Mutating a minibinder against a DNA primase domain protein

An aspartate sits midway along a target helix, a negative charge among mostly nonpolar neighbours. That helix and the loops on either side form most of the binding site on a DNA primase/nucleoside triphosphatase C-terminal domain-containing protein from Micrococcaceae. All structures and outcomes here are computed rather than measured, and experiments might disagree.

Target sequence: MAASPTAPAHIDRFLAEATIEGMDDATSLGKDQLYGLYISWCLLHDAAPRPVSGFWAALKSHRISPGRTGLRMAGPAATDYILATYPVLN

Starting binder, 91 residues: SSREEEAIRRIREILERYLGEELAEEAMDAFFDYGPPRLTEGLALELIDQLEKSLRALKKQEEAMGKMTEEMKQKTELIKELLEVLREFLQ

Co-folded model of the target and the binder:
């Protein structure tokens, strides 16, 4: 069954596929944005998202903290996140 | 290629029309990994898959609410326009 594990490896895939190192503080994702992006990535992969506390526990082992993620969004997950959250012009 | 260039131009124009110049540039940057815009068949297929899932999510939201708000209508049209460009690129 392709829908099974939520092993730590899916966090590695999320980071590799949906994020890039941020070079500019203005483009660095906040904690809620990064989690929202993770939800979008999970949607694309039909994966069950970890709850927010489990997500951040896993990211701590990758040296990523909610106060300063240092990441920017990328790839198709960024597309879904932008379309879901950005306001349209009237 | 001219097909690639045309597709990228159309994607930018669509994003600008729905999101405005500032947010469209953010979207363009993110879509193309903050590099020069390059649209590969692989990326186009990934974007199509994601956009189709986003469209299904909007439809589920419409069913739950019993109506479609103006914002939901606009996002549906944005997604459909993007899908058209990407599908034409892959022909």
């Amino acid at each position: 069954m392709a829908a099974s594990p939520t092993a730590p490896a899916h966090i590695d895939r999320f980071l590799a596929e949906a994020t890039i190192e941020g070079m500019d503080d203005a483009t660095s994702l906040g904690k809620d944005q990064l989690y929202g992006l993770y939800i979008s990535w999970c949607l694309l992969h039909d994966a069950a998202p970890r709850p927010v506390s489990g997500f951040w526990a896993a990211l701590k082992s990758h040296r990523i903290s909610p106060g300063r993620t240092g990441l920017r969004m990328a790839g198709p997950a960024a597309t879904d996140y932008i379309l879901a959250t950005y306001p349209v012009l009237n | 290629s001219s097909r690639e260039e045309e597709a990228i131009r159309r994607i930018r124009e669509i994003l600008e029309r729905y999101l405005g110049e500032e947010l469209a540039e953010e979207a363009m940057d993110a879509f193309f990994d903050y590099g020069p815009p390059r649209l590969t068949e692989g990326l186009a297929l990934e974007l199509i898959d994601q956009l189709e899932k986003s469209l299904r999510a909007l439809k589920k939201q419409e069913e739950a609410m019993g109506k479609m708000t103006e914002e939901m209508k606009q996002k549906t049209e944005l997604i459909k326009e993007l899908l058209e460009v990407l599908r034409e690129f892959l022909q």

Initially, the binder's second helix lies against target T79, I82, Y86 and P87, and its third meets L44, P76 and the aspartate, D80. Its fourth covers target L83 and V88, while its first reaches L89. Each design is made from and compared with the incumbent, the best design so far. Mutations always refer to the binder.

The first design, S54R, ranks far higher than the start and becomes the incumbent. The serine, on the third helix, hydrogen-bonds to target D80. Arginine makes a salt bridge there and also rests against target A84. Pairing the charges while covering nonpolar surface probably outweighs the loss of binder I79's contact with target L83.

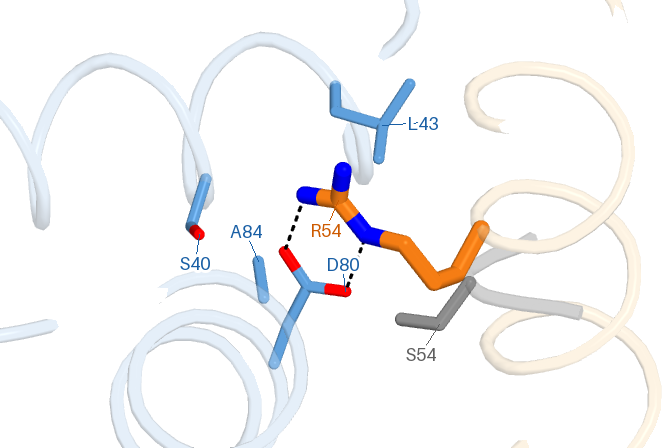
S54R near target D80 and A84, with the old side chain in gray, the new one in orange and target residues in blue. Only one of the repeated predictions is pictured each time, with dashes for its possible hydrogen bonds; the text goes by what most predictions agree on, which may be fewer bonds.

F31N/R54L/L78Y ranks far lower and is dropped. In the incumbent, binder F31 touches target P76 and T79, binder R54 pairs with target D80, and binder L78 meets target L83. The variant cannot be placed reliably on the target, so its contacts are unknown. Losing the salt bridge is a plausible cause, but any of the mutations could contribute.

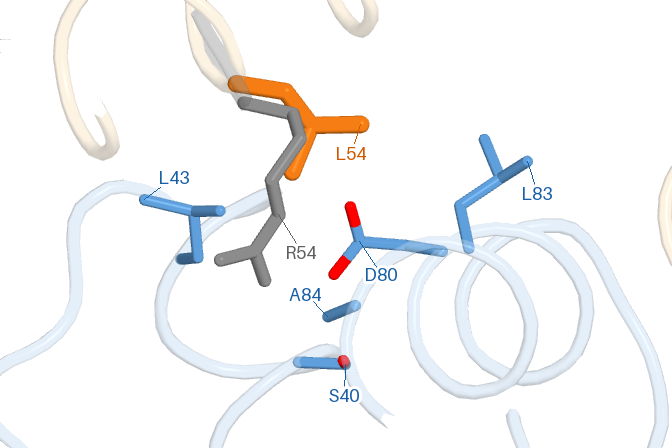
R54L, with the variant laid onto the earlier design's pose, near target D80, L83 and A84.

Y34W/Q50M is expected to be a stronger binder, and both mutations are carried forward. On the third helix, glutamine 50 touches target L44 and hydrogen-bonds to the backbone of P76. Methionine gives up that bond but spreads across target L44, P76, T79, D80 and L83. At loop position 34, tryptophan trades tyrosine's contact with target R72 and bond to the M73 backbone for packing against M73 and A78. Broader nonpolar coverage may explain the gain, though neither mutation is tested alone.

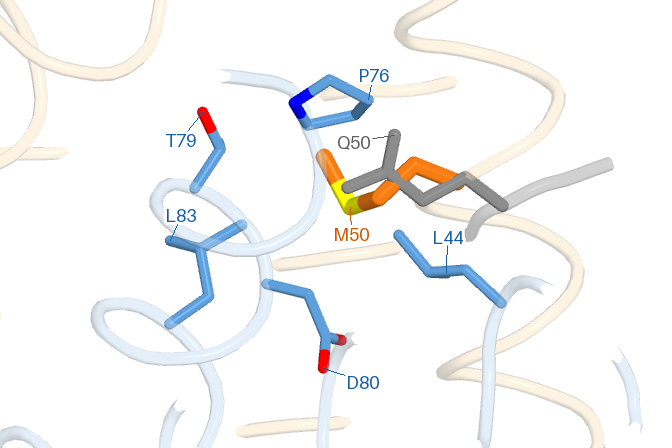
Q50M among target L44, P76, T79, D80 and L83.

With L19K/L23I/D33P, the design ranks much lower, and the incumbent stays. Leucine 19, on the first helix, lies against target V88, whereas lysine bonds to the backbone of Y86. Isoleucine 23 keeps leucine's partners, target Y86 and P87. Proline 33 replaces a bond to the target's G75 backbone with contacts at R72 and A74. A charge in a nonpolar spot and a stiffened loop are both possible costs.

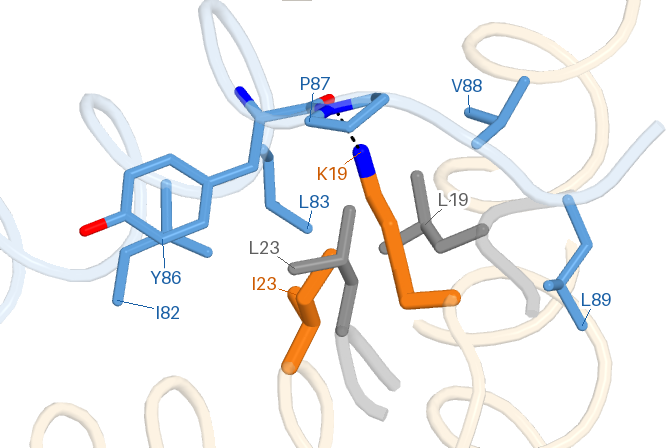
L19K and L23I beside target Y86, P87 and V88.

L19I/E46D/K53M is expected to be a weaker binder and is set aside. Isoleucine 19 only grazes the target loop around V88. On the third helix, the shorter aspartate 46 loses glutamate's contact with target P76, and methionine 53 still touches target L44 but cannot make lysine's bond to its backbone. Each mutation gives something up, so the blame cannot be assigned to one.

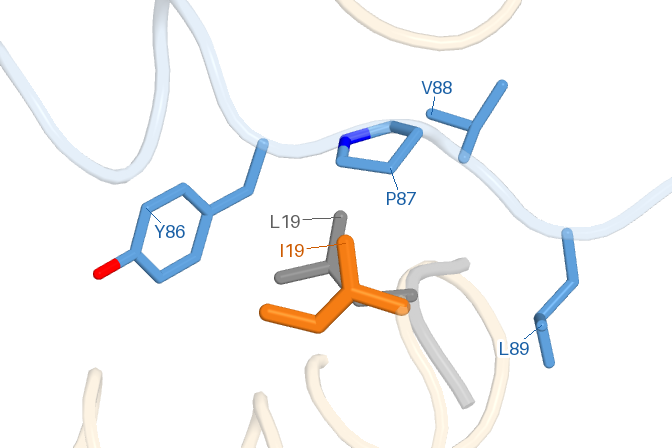
L19I alongside target Y86, P87, V88 and L89.

R54E ranks far below the incumbent, which keeps its arginine. Glutamate puts a negative charge next to target D80, so repulsion probably replaces the attraction of the salt bridge. The disturbance also reaches the second helix, where binder E26 loses target Y86 and binder L23 loses target P87.

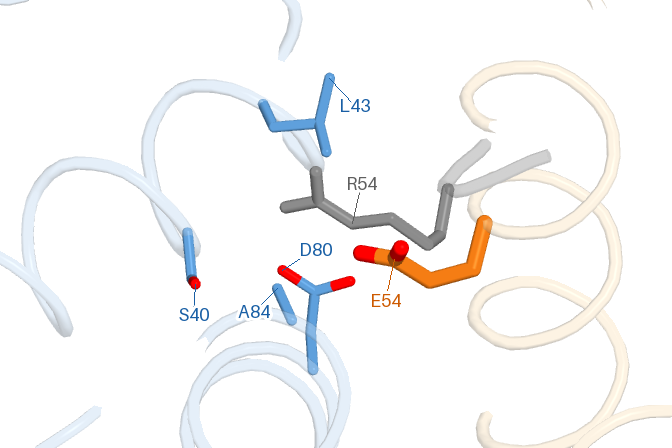
R54E with target S40, L43, D80 and A84.

A30V ranks about level and is not adopted here. Alanine, on the second helix, touches target T79 and bonds to it through the binder's backbone. Valine instead reaches the nonpolar patch of target M73, A78 and I82. Nearby, binder W34 shifts toward target R72, and binder D33 loses its bond to target G75. The gains and losses appear to cancel.

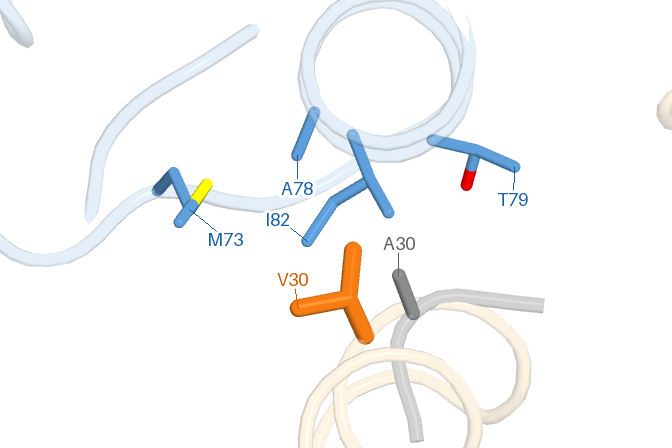
A30V facing target M73, A78, T79 and I82.

L19V is expected to be a much weaker binder, so leucine remains. The shorter valine loses target V88 and hardly reaches L89. Binder E26 also parts from target Y86, and binder L23 from target P87. Leucine's length and shape may help seat this whole edge of the interface, a reading consistent with the lower ranks of the designs containing isoleucine or lysine here.

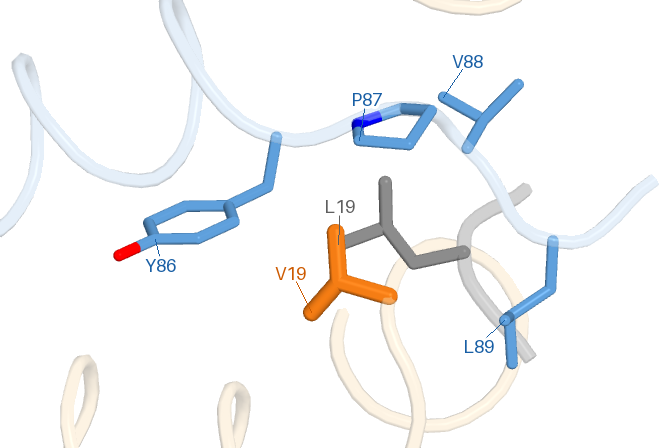
L19V next to target Y86, P87, V88 and L89.

The R54K design ranks far lower and is discarded. Like arginine, lysine forms a salt bridge with target D80 and touches A84, so the contacts do not explain the drop. Arginine's flat guanidinium group may offer better hydrogen-bonding geometry than lysine's amine. Positive charge alone is evidently not enough in these predictions.

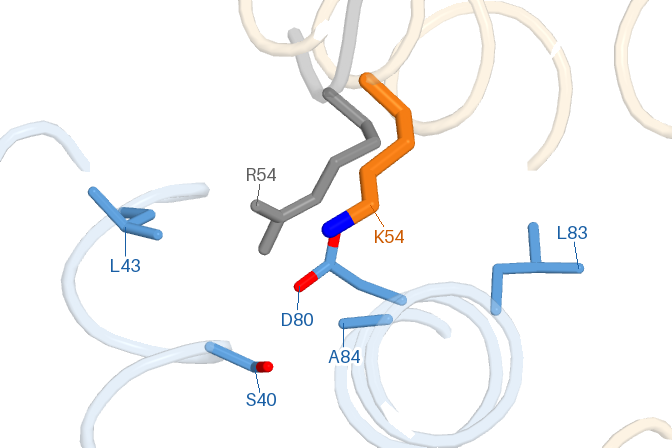
R54K near target D80, L83 and A84.

E26F ranks lower, leaving the incumbent in place. Glutamate, on the second helix, both leans on target Y86 and hydrogen-bonds to it. Phenylalanine turns to target M73 and I82, while binder L23, A30 and F31 each lose some packing. The new nonpolar contact apparently does not repay the lost bond and the unsettled neighbours.

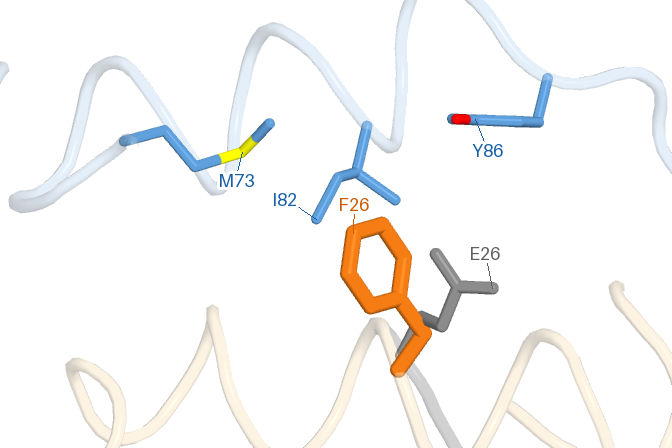
E26F among target M73, I82 and Y86.

Y18H leaves the rank essentially unchanged, and tyrosine is retained. This first-helix position hydrogen-bonds to target L89, backbone to backbone, with either residue. A bond that does not involve the side chain is a likely reason the swap is tolerated.

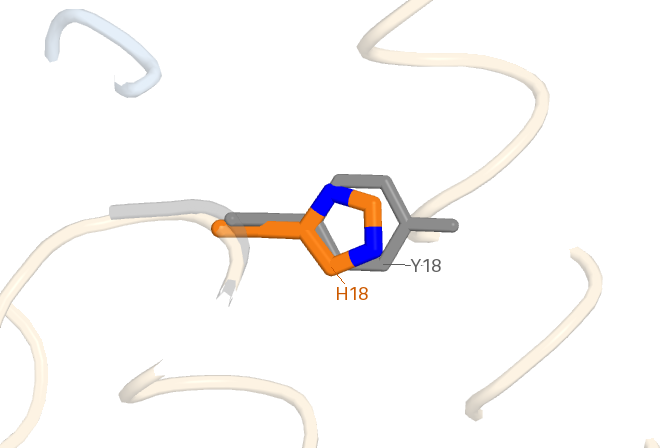
Y18H, with no target residue close enough to be drawn.

A30V/M50V/K67F ranks higher and becomes the incumbent, with all three mutations kept. Valine 30 again moves from target T79 to M73, A78 and I82. Valine 50 holds methionine's contacts with target L44, P76, T79 and D80 but no longer reaches L83. Loop position 67 makes no lasting contact with the target as either lysine or phenylalanine. Since A30V alone makes little difference, the gain presumably needs at least one of the others, but the contacts do not reveal which.

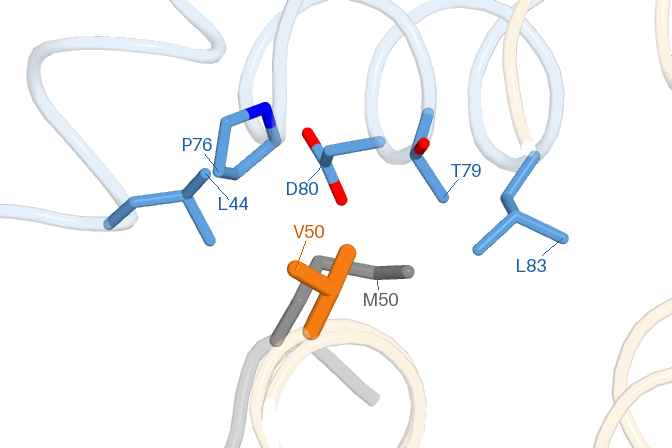
M50V with target L44, P76, T79, D80 and L83.

L23F/V30M/L47V is expected to bind more weakly and is not kept. Phenylalanine 23 meets target Y86 and P87 just as leucine does, and position 47, on the third helix, only skims target T79 before and after. Methionine 30 keeps target M73 and I82 but loses A78. These modest differences leave the result largely unexplained, and poorer packing within the binder is one possibility.

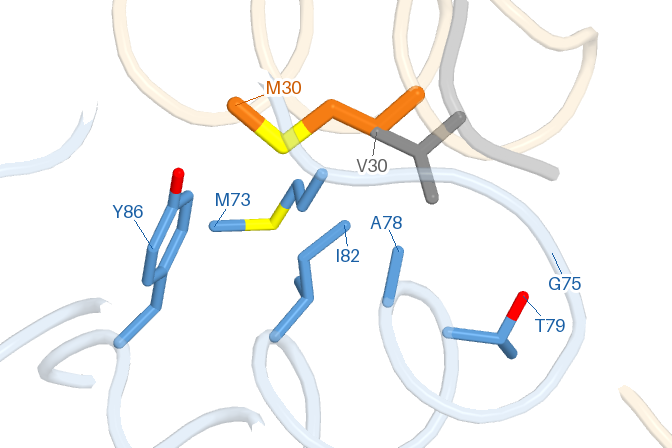
V30M near target M73, A78, T79 and I82.

A27G/K75H ranks lower, so the incumbent stands. Glycine removes most of alanine's contact with target I82 and, being flexible, may loosen the second helix. On the fourth helix, lysine 75 bonds to the backbone of target L83, A84 and Y86 and lies along L83 and V88. Such bonds suit lysine because the end of a helix exposes carbonyl oxygens. Histidine touches only target A84, and binder Y18 also loses its bond to target L89. Either mutation could be responsible.

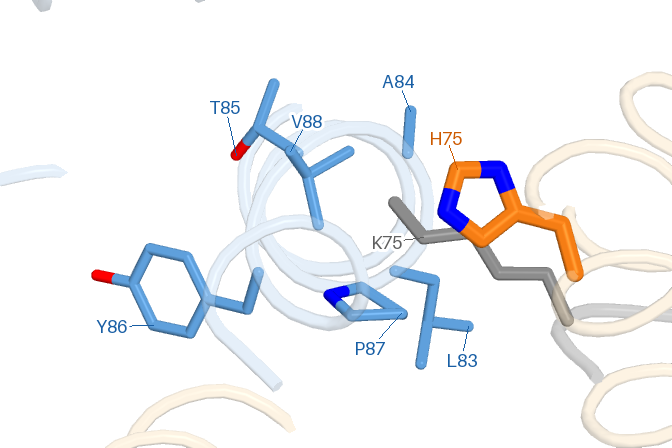
K75H beside target L83, A84, Y86 and V88.

For L51F, predicted binding is about the same, and leucine stays. This third-helix residue already touches target L83. Phenylalanine adds target T79, and binder I79 comes into contact with target L83. The site seems to have room for the ring, but the extra contact brings no clear benefit.

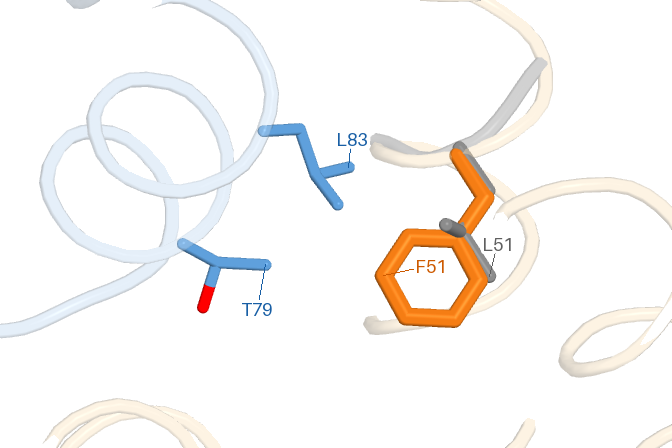
L51F against target T79 and L83.

Q74N/K75L ranks on a par with the incumbent and does not replace it. Leucine 75 loses lysine's bonds to the target backbone but preserves the packing against target L83 and V88. Asparagine 74 keeps glutamine's contact with target V88, bonds to its backbone, and extends to L89 and N90. Those additions may compensate, or the nonpolar packing that lysine and leucine share, and histidine lacks, may be what matters most at position 75.

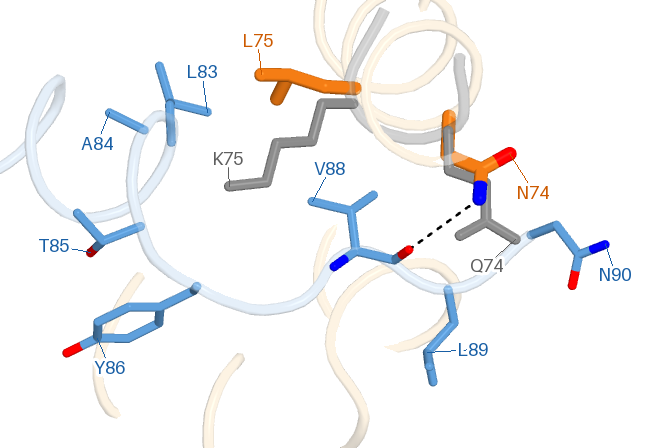
K75L and Q74N near target L83, Y86, V88, L89 and N90.

The best design overall is A30V/Y34W/Q50V/S54R/K67F relative to the start. It ranks far higher than the starting binder, and its interface is predicted with confidence.

Final sequence: SSREEEAIRRIREILERYLGEELAEEAMDVFFDWGPPRLTEGLALELIDVLEKRLRALKKQEEAMGFMTEEMKQKTELIKELLEVLREFLQ

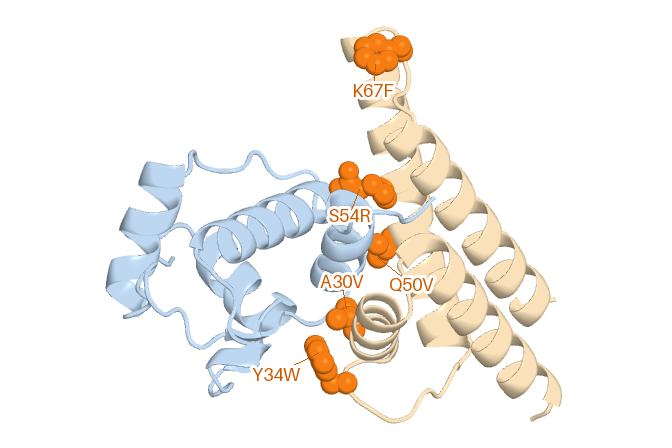
The whole final complex, with the target in pale blue, the binder in pale orange and the side chains that differ from the start as orange spheres.

Against this target, the predictions most clearly favor arginine at binder position 54, paired with target D80 and resting on L83 and A84. Serine, glutamate and even lysine rank far below it. They also favor leucine at binder position 19, near the target loop around V88, and glutamate at 26, hydrogen-bonded to target Y86.

Around these positions, the favored surface is largely nonpolar. Binder V50 covers target L44 and P76, binder V30 meets target M73, A78 and I82, and binder W34 lies by target R72, although all three gain rank only in combinations. Binder position 75 appears to need a side chain that reaches target L83 and V88, either lysine or, alongside asparagine 74, leucine. Binder positions 18 and 51 tolerate histidine and phenylalanine, respectively. The changes to avoid, as modelled, are a negative charge facing target D80, a shortened side chain at binder position 19, and phenylalanine in place of the glutamate that bonds to target Y86.